# Minibinder changes against a HIT domain-containing protein

The target is a HIT domain-containing protein, and the chain shown may be one domain of it.

Target sequence: MECYACKSISGEKRISPGPIIHEGKYWLVEHAYPTQLKGWLVIVTKRHVETLHELTKQEFAELGEICERTTKILHEALNCEKEYSMCLAEVEHFQHIHFHIIPKPHDLPAELKGSKIFAMLKVEESDAIARHDIEQFCINLKNRYAIDL

Starting minibinder sequence: MPARAGTPAGRRALRRLRRRFAEDLRWLRELARELGADPDSVETNLDEFILESLDRGVSPDRIAAALDRMVDQLARALERHHGPPRRLERRR

Co-folded model of the target and the binder:
Amino acid sequence: MECYACKSISGEKRISPGPIIHEGKYWLVEHAYPTQLKGWLVIVTKRHVETLHELTKQEFAELGEICERTTKILHEALNCEKEYSMCLAEVEHFQHIHFHIIPKPHDLPAELKGSKIFAMLKVEESDAIARHDIEQFCINLKNRYAIDL
Amino acid sequence: MPARAGTPAGRRALRRLRRRFAEDLRWLRELARELGADPDSVETNLDEFILESLDRGVSPDRIAAALDRMVDQLARALERHHGPPRRLERRR
Repeated sequence: MECYACKSISGEKRISPGPIIHEGKYWLVEHAYPTQLKGWLVIVTKRHVETLHELTKQEFAELGEICERTTKILHEALNCEKEYSMCLAEVEHFQHIHFHIIPKPHDLPAELKGSKIFAMLKVEESDAIARHDIEQFCINLKNRYAIDL
Repeated sequence: MPARAGTPAGRRALRRLRRRFAEDLRWLRELARELGADPDSVETNLDEFILESLDRGVSPDRIAAALDRMVDQLARALERHHGPPRRLERRR
């Protein structure tokens, strides 16, 4: 089965309009696309694995560190009410493990609360945030990550 | 010593950084204008980065190094989206 996450990681066919926001030892932080929610990030394993139980101790340890940094940087950039974290990896061509980190805005409509927020990701490109807006945001976040430590 | 944006030292650091990058900001705005993009959006992006970094206590020198990289990154992003400029010279 063709893995679109692998193609994006290799640079063969990039999914995100912007640069990789952060490259850890085992994970990449990228912006999702298409999306209606600016700051919808994914933390993607560099290695192709499809289940959480295949992750190594070191991969899980680094994930915790990256989640901590990512949630704080998102909160500072967007003043979000909270950050959702979810990992399903069940969509065809996207079974490669990735964690969504989702900045819930204070004014999110009640009908989009919780897992229903995925309606903002399941959109056509014509209804998504413009690619250049996401690209500029990714450049901002990339540099905030770089000077954080 | 790192300076926060809301203090007198922070305001001085912000003014100093904006002055140091004034030529780059003018160049980026001109590049955006030539390519049909909004010149205010790139300036706002850089201003937000400066203010938020100062509020975290990042030193002005580290912020300046990051701004230098960001100017190039934003210019390349404009060119990828809108094509290369026809007359404007590359950053110096």

Every structure, contact and change in binding on this page comes from a computational model judging predicted interfaces; none of it has been measured.

1. The first mutant, p.Met70Phe+Ala77Gln, alters two positions on helix 3 of the binder. The modelled interface deteriorates sharply, and the starting design remains the running best. In that design, binder Met70 lies against target Asn143 and binder Ala77 sits against target Glu135. With both changes in place the model no longer settles on a trustworthy arrangement, so there are no new contacts to read. Both new side chains are bulkier than the ones they replace, and crowding is a plausible reason for the loss. The pair cannot show which change matters more.

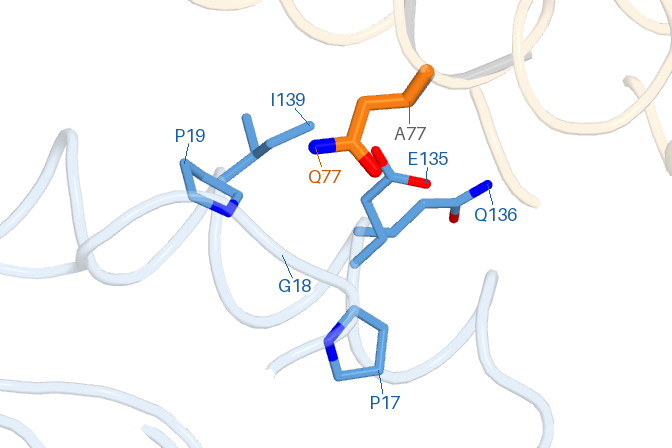
Binder p.Ala77Gln placed on the earlier design's pose, with the old side chain in gray, the new one in orange and target residues including Glu135, Gln136 and Ile139 in blue. Only one of the repeated predictions is pictured each time, with dashes for its possible hydrogen bonds; the discussion ignores those that don't recur across predictions.

2. The next mutant carries a single change on helix 2, p.Arg56Ala. The calculation sees essentially no difference, and the starting design stays the running best. Arg56 packs on target Glu76 and forms salt bridges with target Glu76 and Asp148. Ala56 still touches Glu76 but has no charge to offer, so both salt bridges go. Elsewhere, binder Glu52 no longer packs on target Arg144, while binder Ser41 gains a hydrogen bond to target Gln136, Phe49 reaches target Asn140 and Ala66 packs on target Ile147. These gains may offset the lost charge pairs, which would explain the level result.

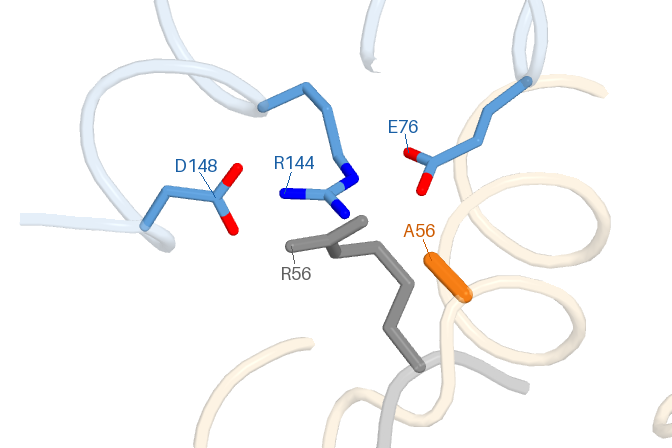
Binder p.Arg56Ala beside target residues Glu76, Arg144 and Asp148.

3. Helix 3 is changed again in p.Leu74Ile+Ala77Gln. This mutant is disfavored by the calculation, though less severely than the first, and is not carried forward. Leu74 packs on target Gln136 and Ile139, one helical turn before Ala77 and its contact with target Glu135. Again the model gives no dependable placement for the changed binder. Ala77Gln is common to this mutant and the first, which fits the idea that a longer side chain is poorly tolerated there. It has never been tried alone, however, and the swap of Leu for Ile may contribute.

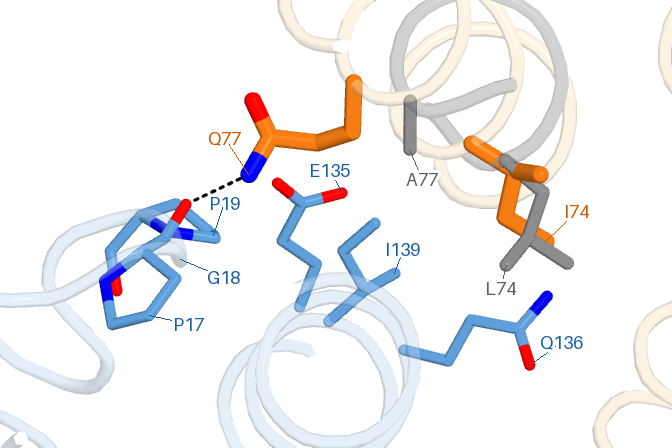
Binder p.Leu74Ile and p.Ala77Gln near target residues Glu135, Gln136 and Ile139.

4. In p.Glu48Asp+Gln73Glu, one change falls on helix 2 and the other on helix 3. The modelled interface improves, and this mutant becomes the running best, carrying Asp48 and Glu73 forward. Gln73 packs on target Ile139 and hydrogen-bonds to target Asn143. Glu73 keeps both contacts and adds a salt bridge with target Lys142. Position 48 has no lasting contact as Glu and only grazes target Arg144 as Asp. The new charge pair at position 73 is the likelier source of the gain, but the two changes are not separated.

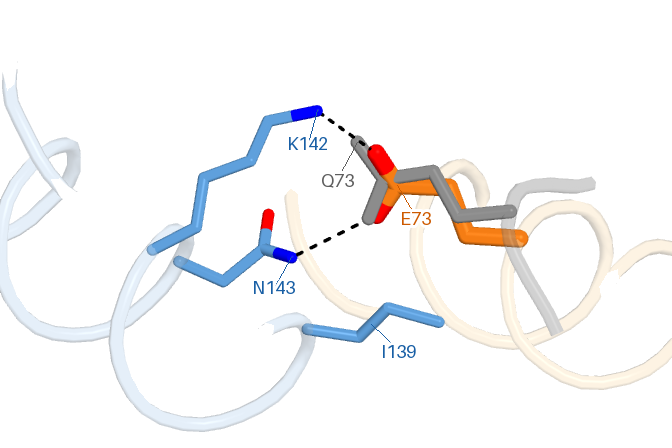
Binder p.Gln73Glu with target residues Ile139, Lys142 and Asn143.

5. Two helix 2 positions change in p.Ser41Ala+Phe49Ile. The calculation strongly disfavors the result, and the running best is unchanged. Phe49 packs on target Asn143, Arg144 and Ile147, whereas Ser41 has only a slight contact with target Gln136. Once both are replaced, the predicted placement becomes unreliable. Ile is smaller than Phe and has no aromatic ring, so it probably covers this three-residue patch less well. The small loss at position 41 cannot be ruled out as a contributor.

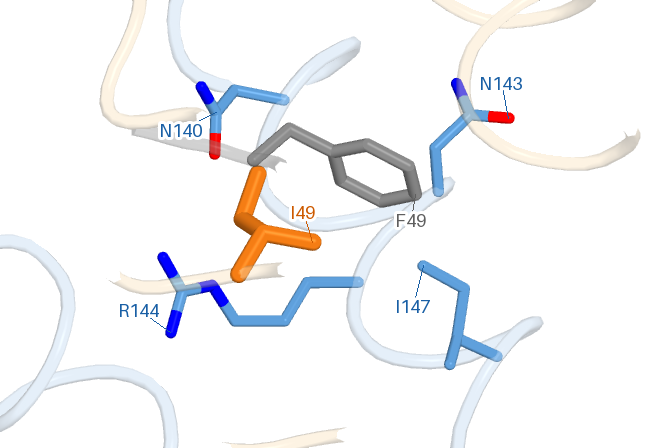
Binder p.Phe49Ile facing target residues Asn140, Asn143, Arg144 and Ile147.

6. The mutant p.Arg56Asp+His82Gln returns to position 56 on helix 2 and adds a change on helix 3. Its modelled interface deteriorates, and it is set aside. Arg56 pairs with target Glu76 and Asp148. Asp56 instead sits near those same two acids with a matching negative charge, although it does form a salt bridge with target Arg144. Repulsion from the two acids probably outweighs that new pairing. Position 82 makes only a light contact with target His132 both before and after, so the contacts give it no obvious role.

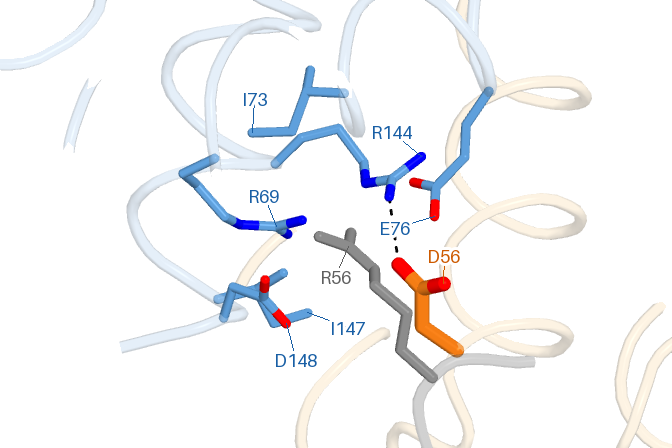
Binder p.Arg56Asp among target residues that include Glu76, Arg144 and Asp148.

7. Two helix 3 side chains are replaced in p.Glu73Tyr+His81Ser. The modelled interface deteriorates badly, leaving the running best in place. Glu73 packs on target Ile139, forms a salt bridge with target Lys142 and hydrogen-bonds to target Asn143, while His81 packs on target His132. The model cannot place the changed binder with confidence. Tyr carries no negative charge to pair with Lys142, which may account for part of the drop. Ser is also much smaller than His, and the two effects remain entangled.

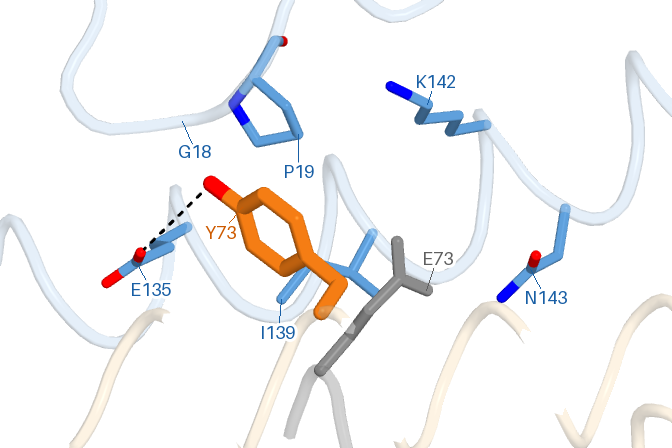
Binder p.Glu73Tyr near target residues Ile139, Lys142 and Asn143.

8. Position 73 changes once more in p.Glu73Ile+Arg80Glu, together with another helix 3 residue. The calculation puts this mutant far below the running best, which is kept. Two charge pairs are at stake: binder Glu73 with target Lys142, and binder Arg80 with target Glu135. Ile73 is uncharged, and Glu80 has the same charge as the target residue it would face. No reliable pose emerges, and the loss of favorable charge pairing is the simplest explanation. How much each position contributes is unknown.

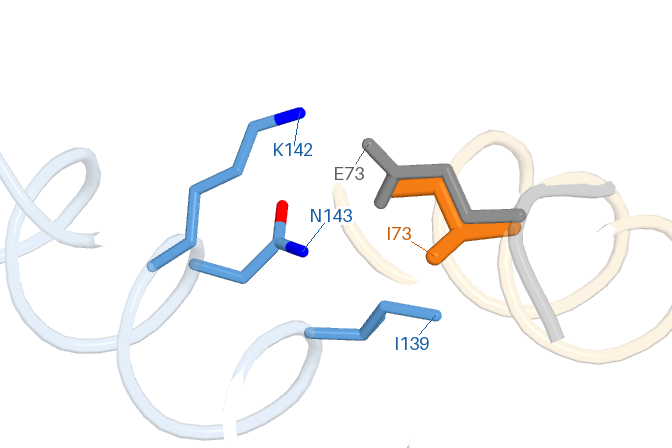
Binder p.Glu73Ile placed on the earlier design's pose, with target residues Ile139, Lys142 and Asn143.

9. The mutant p.Leu25Ile+Glu52Thr combines a helix 1 change with one on helix 2. It is favored by the calculation and becomes the running best, so Ile25 and Thr52 are carried forward. Glu52 forms a salt bridge with target Arg144 but also packs against target Glu76, which has the same charge. Thr52 still packs on Glu76 and exchanges the salt bridge for a hydrogen bond to Arg144. Relief of the repulsion from Glu76 is a reasonable explanation. Position 25 has no lasting target contact in either form, so any effect it has would be indirect.

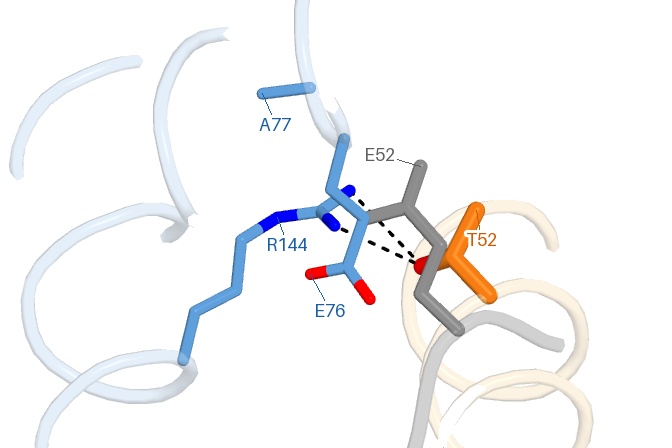
Binder p.Glu52Thr with target residues Glu76, Ala77 and Arg144.

10. A single change, p.Glu73Ser, tests helix 3 position 73 by itself. The modelled interface deteriorates greatly, and Glu73 is retained. Ser73 still packs on target Ile139, but the salt bridge with target Lys142 and the hydrogen bond to target Asn143 both disappear. Ser is short and uncharged, so it probably cannot replace what Glu provides here. Because nothing else is altered, the predicted loss belongs to this position alone.

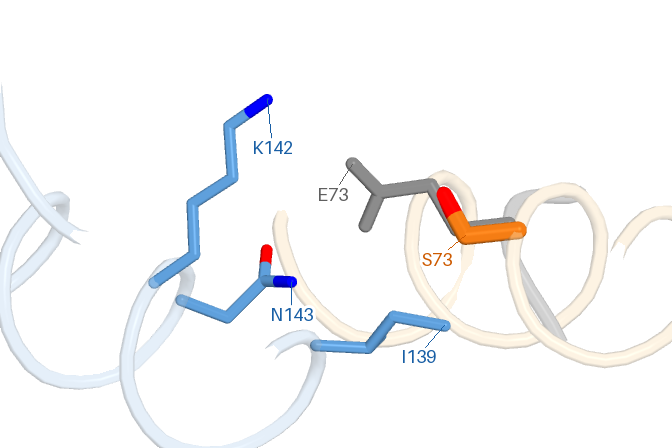
Binder p.Glu73Ser with target residues Ile139, Lys142 and Asn143.

11. Helix 2 and helix 3 are both altered in p.Ser53Phe+Glu73Lys. This mutant is heavily disfavored by the calculation, and the running best does not move. Ser53 has only a faint contact with target Ile147, whereas Glu73 holds its usual three contacts with target Ile139, Lys142 and Asn143. After the changes, the model offers no pose worth interpreting. Lys73 would bring a positive charge towards the positive Lys142, a likely source of repulsion. The large Phe53 may also disturb the fit, and the pair leaves that open.

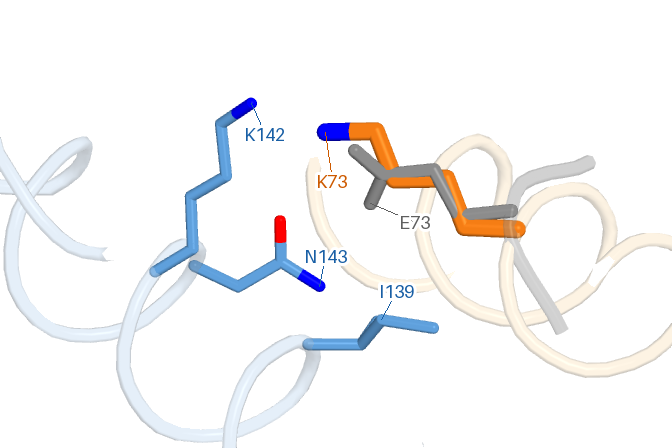
Binder p.Glu73Lys with target residues Ile139, Lys142 and Asn143.

12. Both changes in p.Ile63Thr+Arg69Lys lie on helix 3. The modelled interface deteriorates, and neither change is kept. Arg69 lightly touches target Asn143, Ala146 and Ile147; Lys69 keeps only the touch on Asn143. Ile63 makes no lasting contact with the target, and neither does Thr63. The contacts lost at position 69 are minor, so they do not fully explain the result.

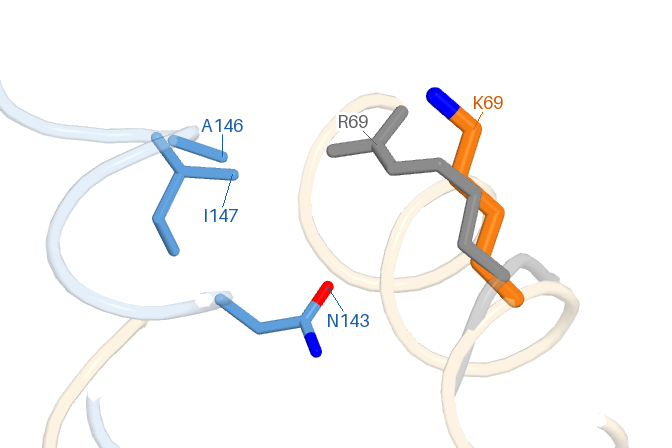
Binder p.Arg69Lys near target residues Asn143, Ala146 and Ile147.

13. One helix 2 residue changes in p.Asn45Leu. The modelled interface improves, and Leu45 joins the running best. Asn45 hydrogen-bonds through its side chain to the backbone of target Gln136, and it also makes hydrogen bonds to target Asn140, one of them from its own backbone. Leu45 gives up these bonds and packs on Gln136 and Asn140 instead. The likely benefit is nonpolar packing that outweighs the lost polar contacts. As a lone change, it ties the predicted gain directly to position 45.

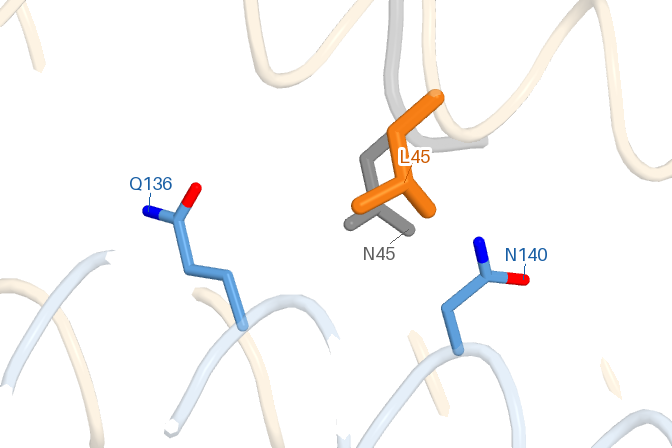
Binder p.Asn45Leu against target residues Gln136 and Asn140.

14. Positions 56 and 73 are changed together in p.Arg56Trp+Glu73Asp. The calculation rates this mutant much worse, and the running best stands. Trp56 packs on target His75 and Glu76 but loses the salt bridges that Arg56 makes with target Glu76 and Asp148. Asp73, by contrast, keeps every listed contact of Glu73. Other losses include the salt bridge from binder Asp48 to target Arg144, the packing of binder Thr52 on Glu76, and a hydrogen bond from binder Arg62 to the backbone of target Ala146. Bulky Trp56 may be disturbing its surroundings, although a share from Asp73 cannot be excluded.

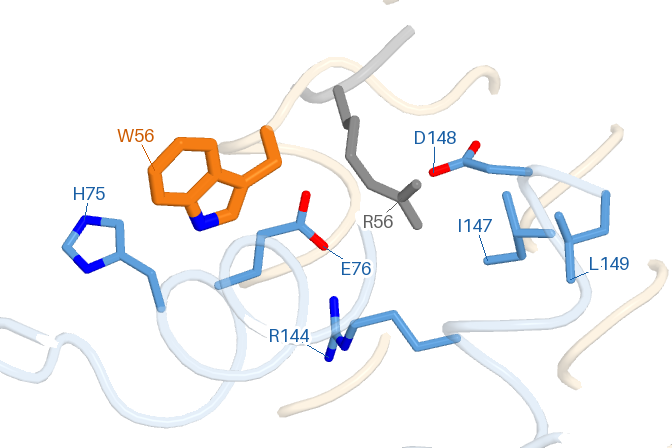
Binder p.Arg56Trp among target residues that include His75, Glu76, Arg144 and Asp148.

15. The mutant p.Leu45Asp+Leu74Met alters one residue on each of helices 2 and 3. Its modelled interface deteriorates markedly, and both Leu residues stay. Leu45 packs on target Gln136 and Asn140, while Asp45 makes a hydrogen bond to Gln136 without that packing. Met74 has only a loose hold on target Gln136 and Ile139, where Leu74 packs firmly. Binder Ser41 gains a hydrogen bond to Gln136, evidently not enough to compensate. Reduced nonpolar packing at both positions is the probable cause, in unknown proportion.

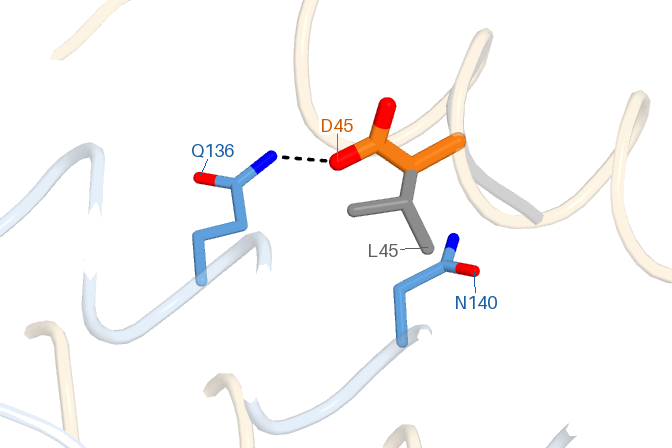
Binder p.Leu45Asp with target residues Gln136 and Asn140.

16. A helix 2 change is paired with one in the loop near the binder's end in p.Val42Asn+Leu88Val. The modelled interface improves, so Asn42 and Val88 enter the running best. Val42 merely grazes target Gln136, whereas Asn42 hydrogen-bonds to it. Binder Ser41 also gains a hydrogen bond to Gln136, and binder Leu78 now packs on target His132. A polar side chain plausibly suits the polar Gln136 better than Val does. Position 88 has no lasting target contact before or after, but its influence has not been tested separately.

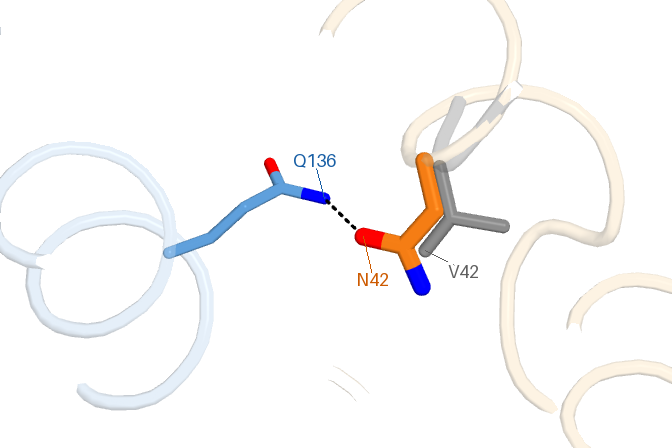
Binder p.Val42Asn beside target residue Gln136.

17. In p.Phe49Gln+Arg62Asn, the changes fall on helices 2 and 3. This mutant is strongly disfavored by the calculation and is not adopted. Phe49 packs on target Asn143, Arg144 and Ile147; Gln49 only skims that area. Arg62 packs on Ile147 and hydrogen-bonds to the backbone of target Ala146, Ile147 and Leu149, but Asn62 retains just a slight touch on Ile147. New packing by binder Ala66 on Ile147 and by Met70 on target Asn140 does not rescue the prediction. Both replacements are smaller and probably cover less of the target, with their shares unresolved.

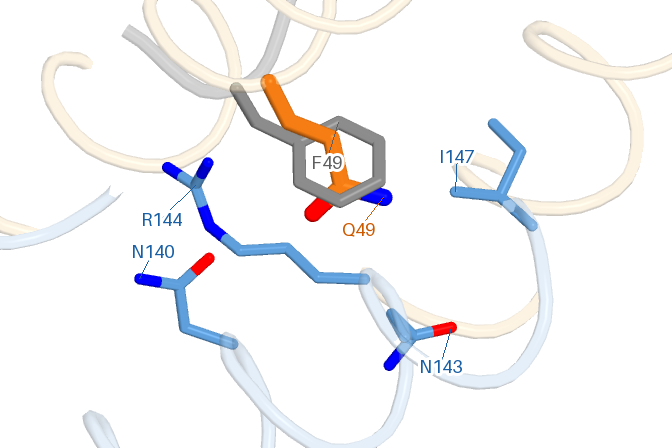
Binder p.Phe49Gln facing target residues Asn140, Asn143, Arg144 and Ile147.

The overall best is the mutant from paragraph 16. Relative to the start it carries p.Val42Asn+Asn45Leu+Glu48Asp+Glu52Thr on helix 2, p.Gln73Glu on helix 3, and p.Leu25Ile+Leu88Val away from the target. The calculation places it far ahead of the starting design, with a confident predicted interface.

Final minibinder sequence: MPARAGTPAGRRALRRLRRRFAEDIRWLRELARELGADPDSNETLLDDFILTSLDRGVSPDRIAAALDRMVDELARALERHHGPPRRVERRR

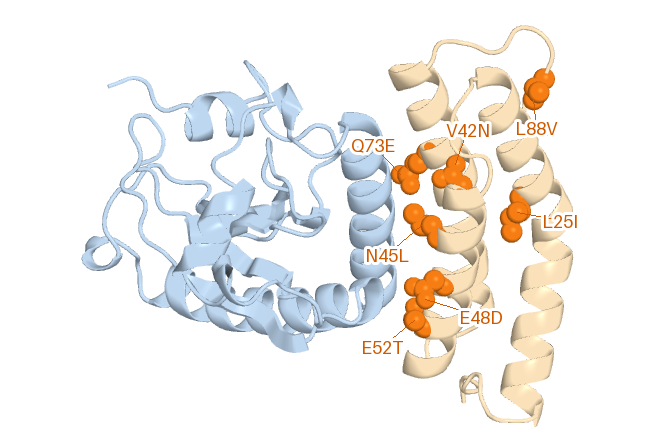
The whole final complex, with the target in pale blue, the binder in pale orange and the side chains that differ from the start shown as orange spheres.

What this target wants from a binder, as far as the predictions go, is two helices that combine nonpolar packing with well-matched charges. On helix 3, position 73 has the clearest requirement. Glu is favored there, next to target Ile139, Lys142 and Asn143; Ser alone is much worse, and mutants with Tyr, Ile or Lys also fall. Asp keeps the contacts, but it was tried only alongside Trp56, so its merit is open. Leu is favored at position 74 and small Ala at position 77, though every alternative there was tested in a pair. Arg80 and His81 face target Glu135 and His132 and seem worth keeping, with the same caution.

On helix 2, the predictions favor Leu over Asn at position 45, a result from a single change, while Asp fares badly in a pair. Phe49 appears to be an important aromatic contact, since mutants with Ile or Gln both drop sharply, again with partners. Near target Gln136, Asn at position 42 looks better than Val. Near target Glu76, Thr at position 52 looks better than Glu. Both of those gains arrived with a second, distant change.

Position 56 is more forgiving than its salt bridges suggest: Ala is about as good as Arg, whereas the mutants containing Asp or Trp are worse. Arg62, with its hydrogen bonds to the target backbone, is best left alone until it is tested separately. Overall, the predictions advise against placing negative charge near target Glu76, Glu135 and Asp148 or positive charge near Lys142, and against trading the packing of Leu45 or Phe49 for a polar side chain.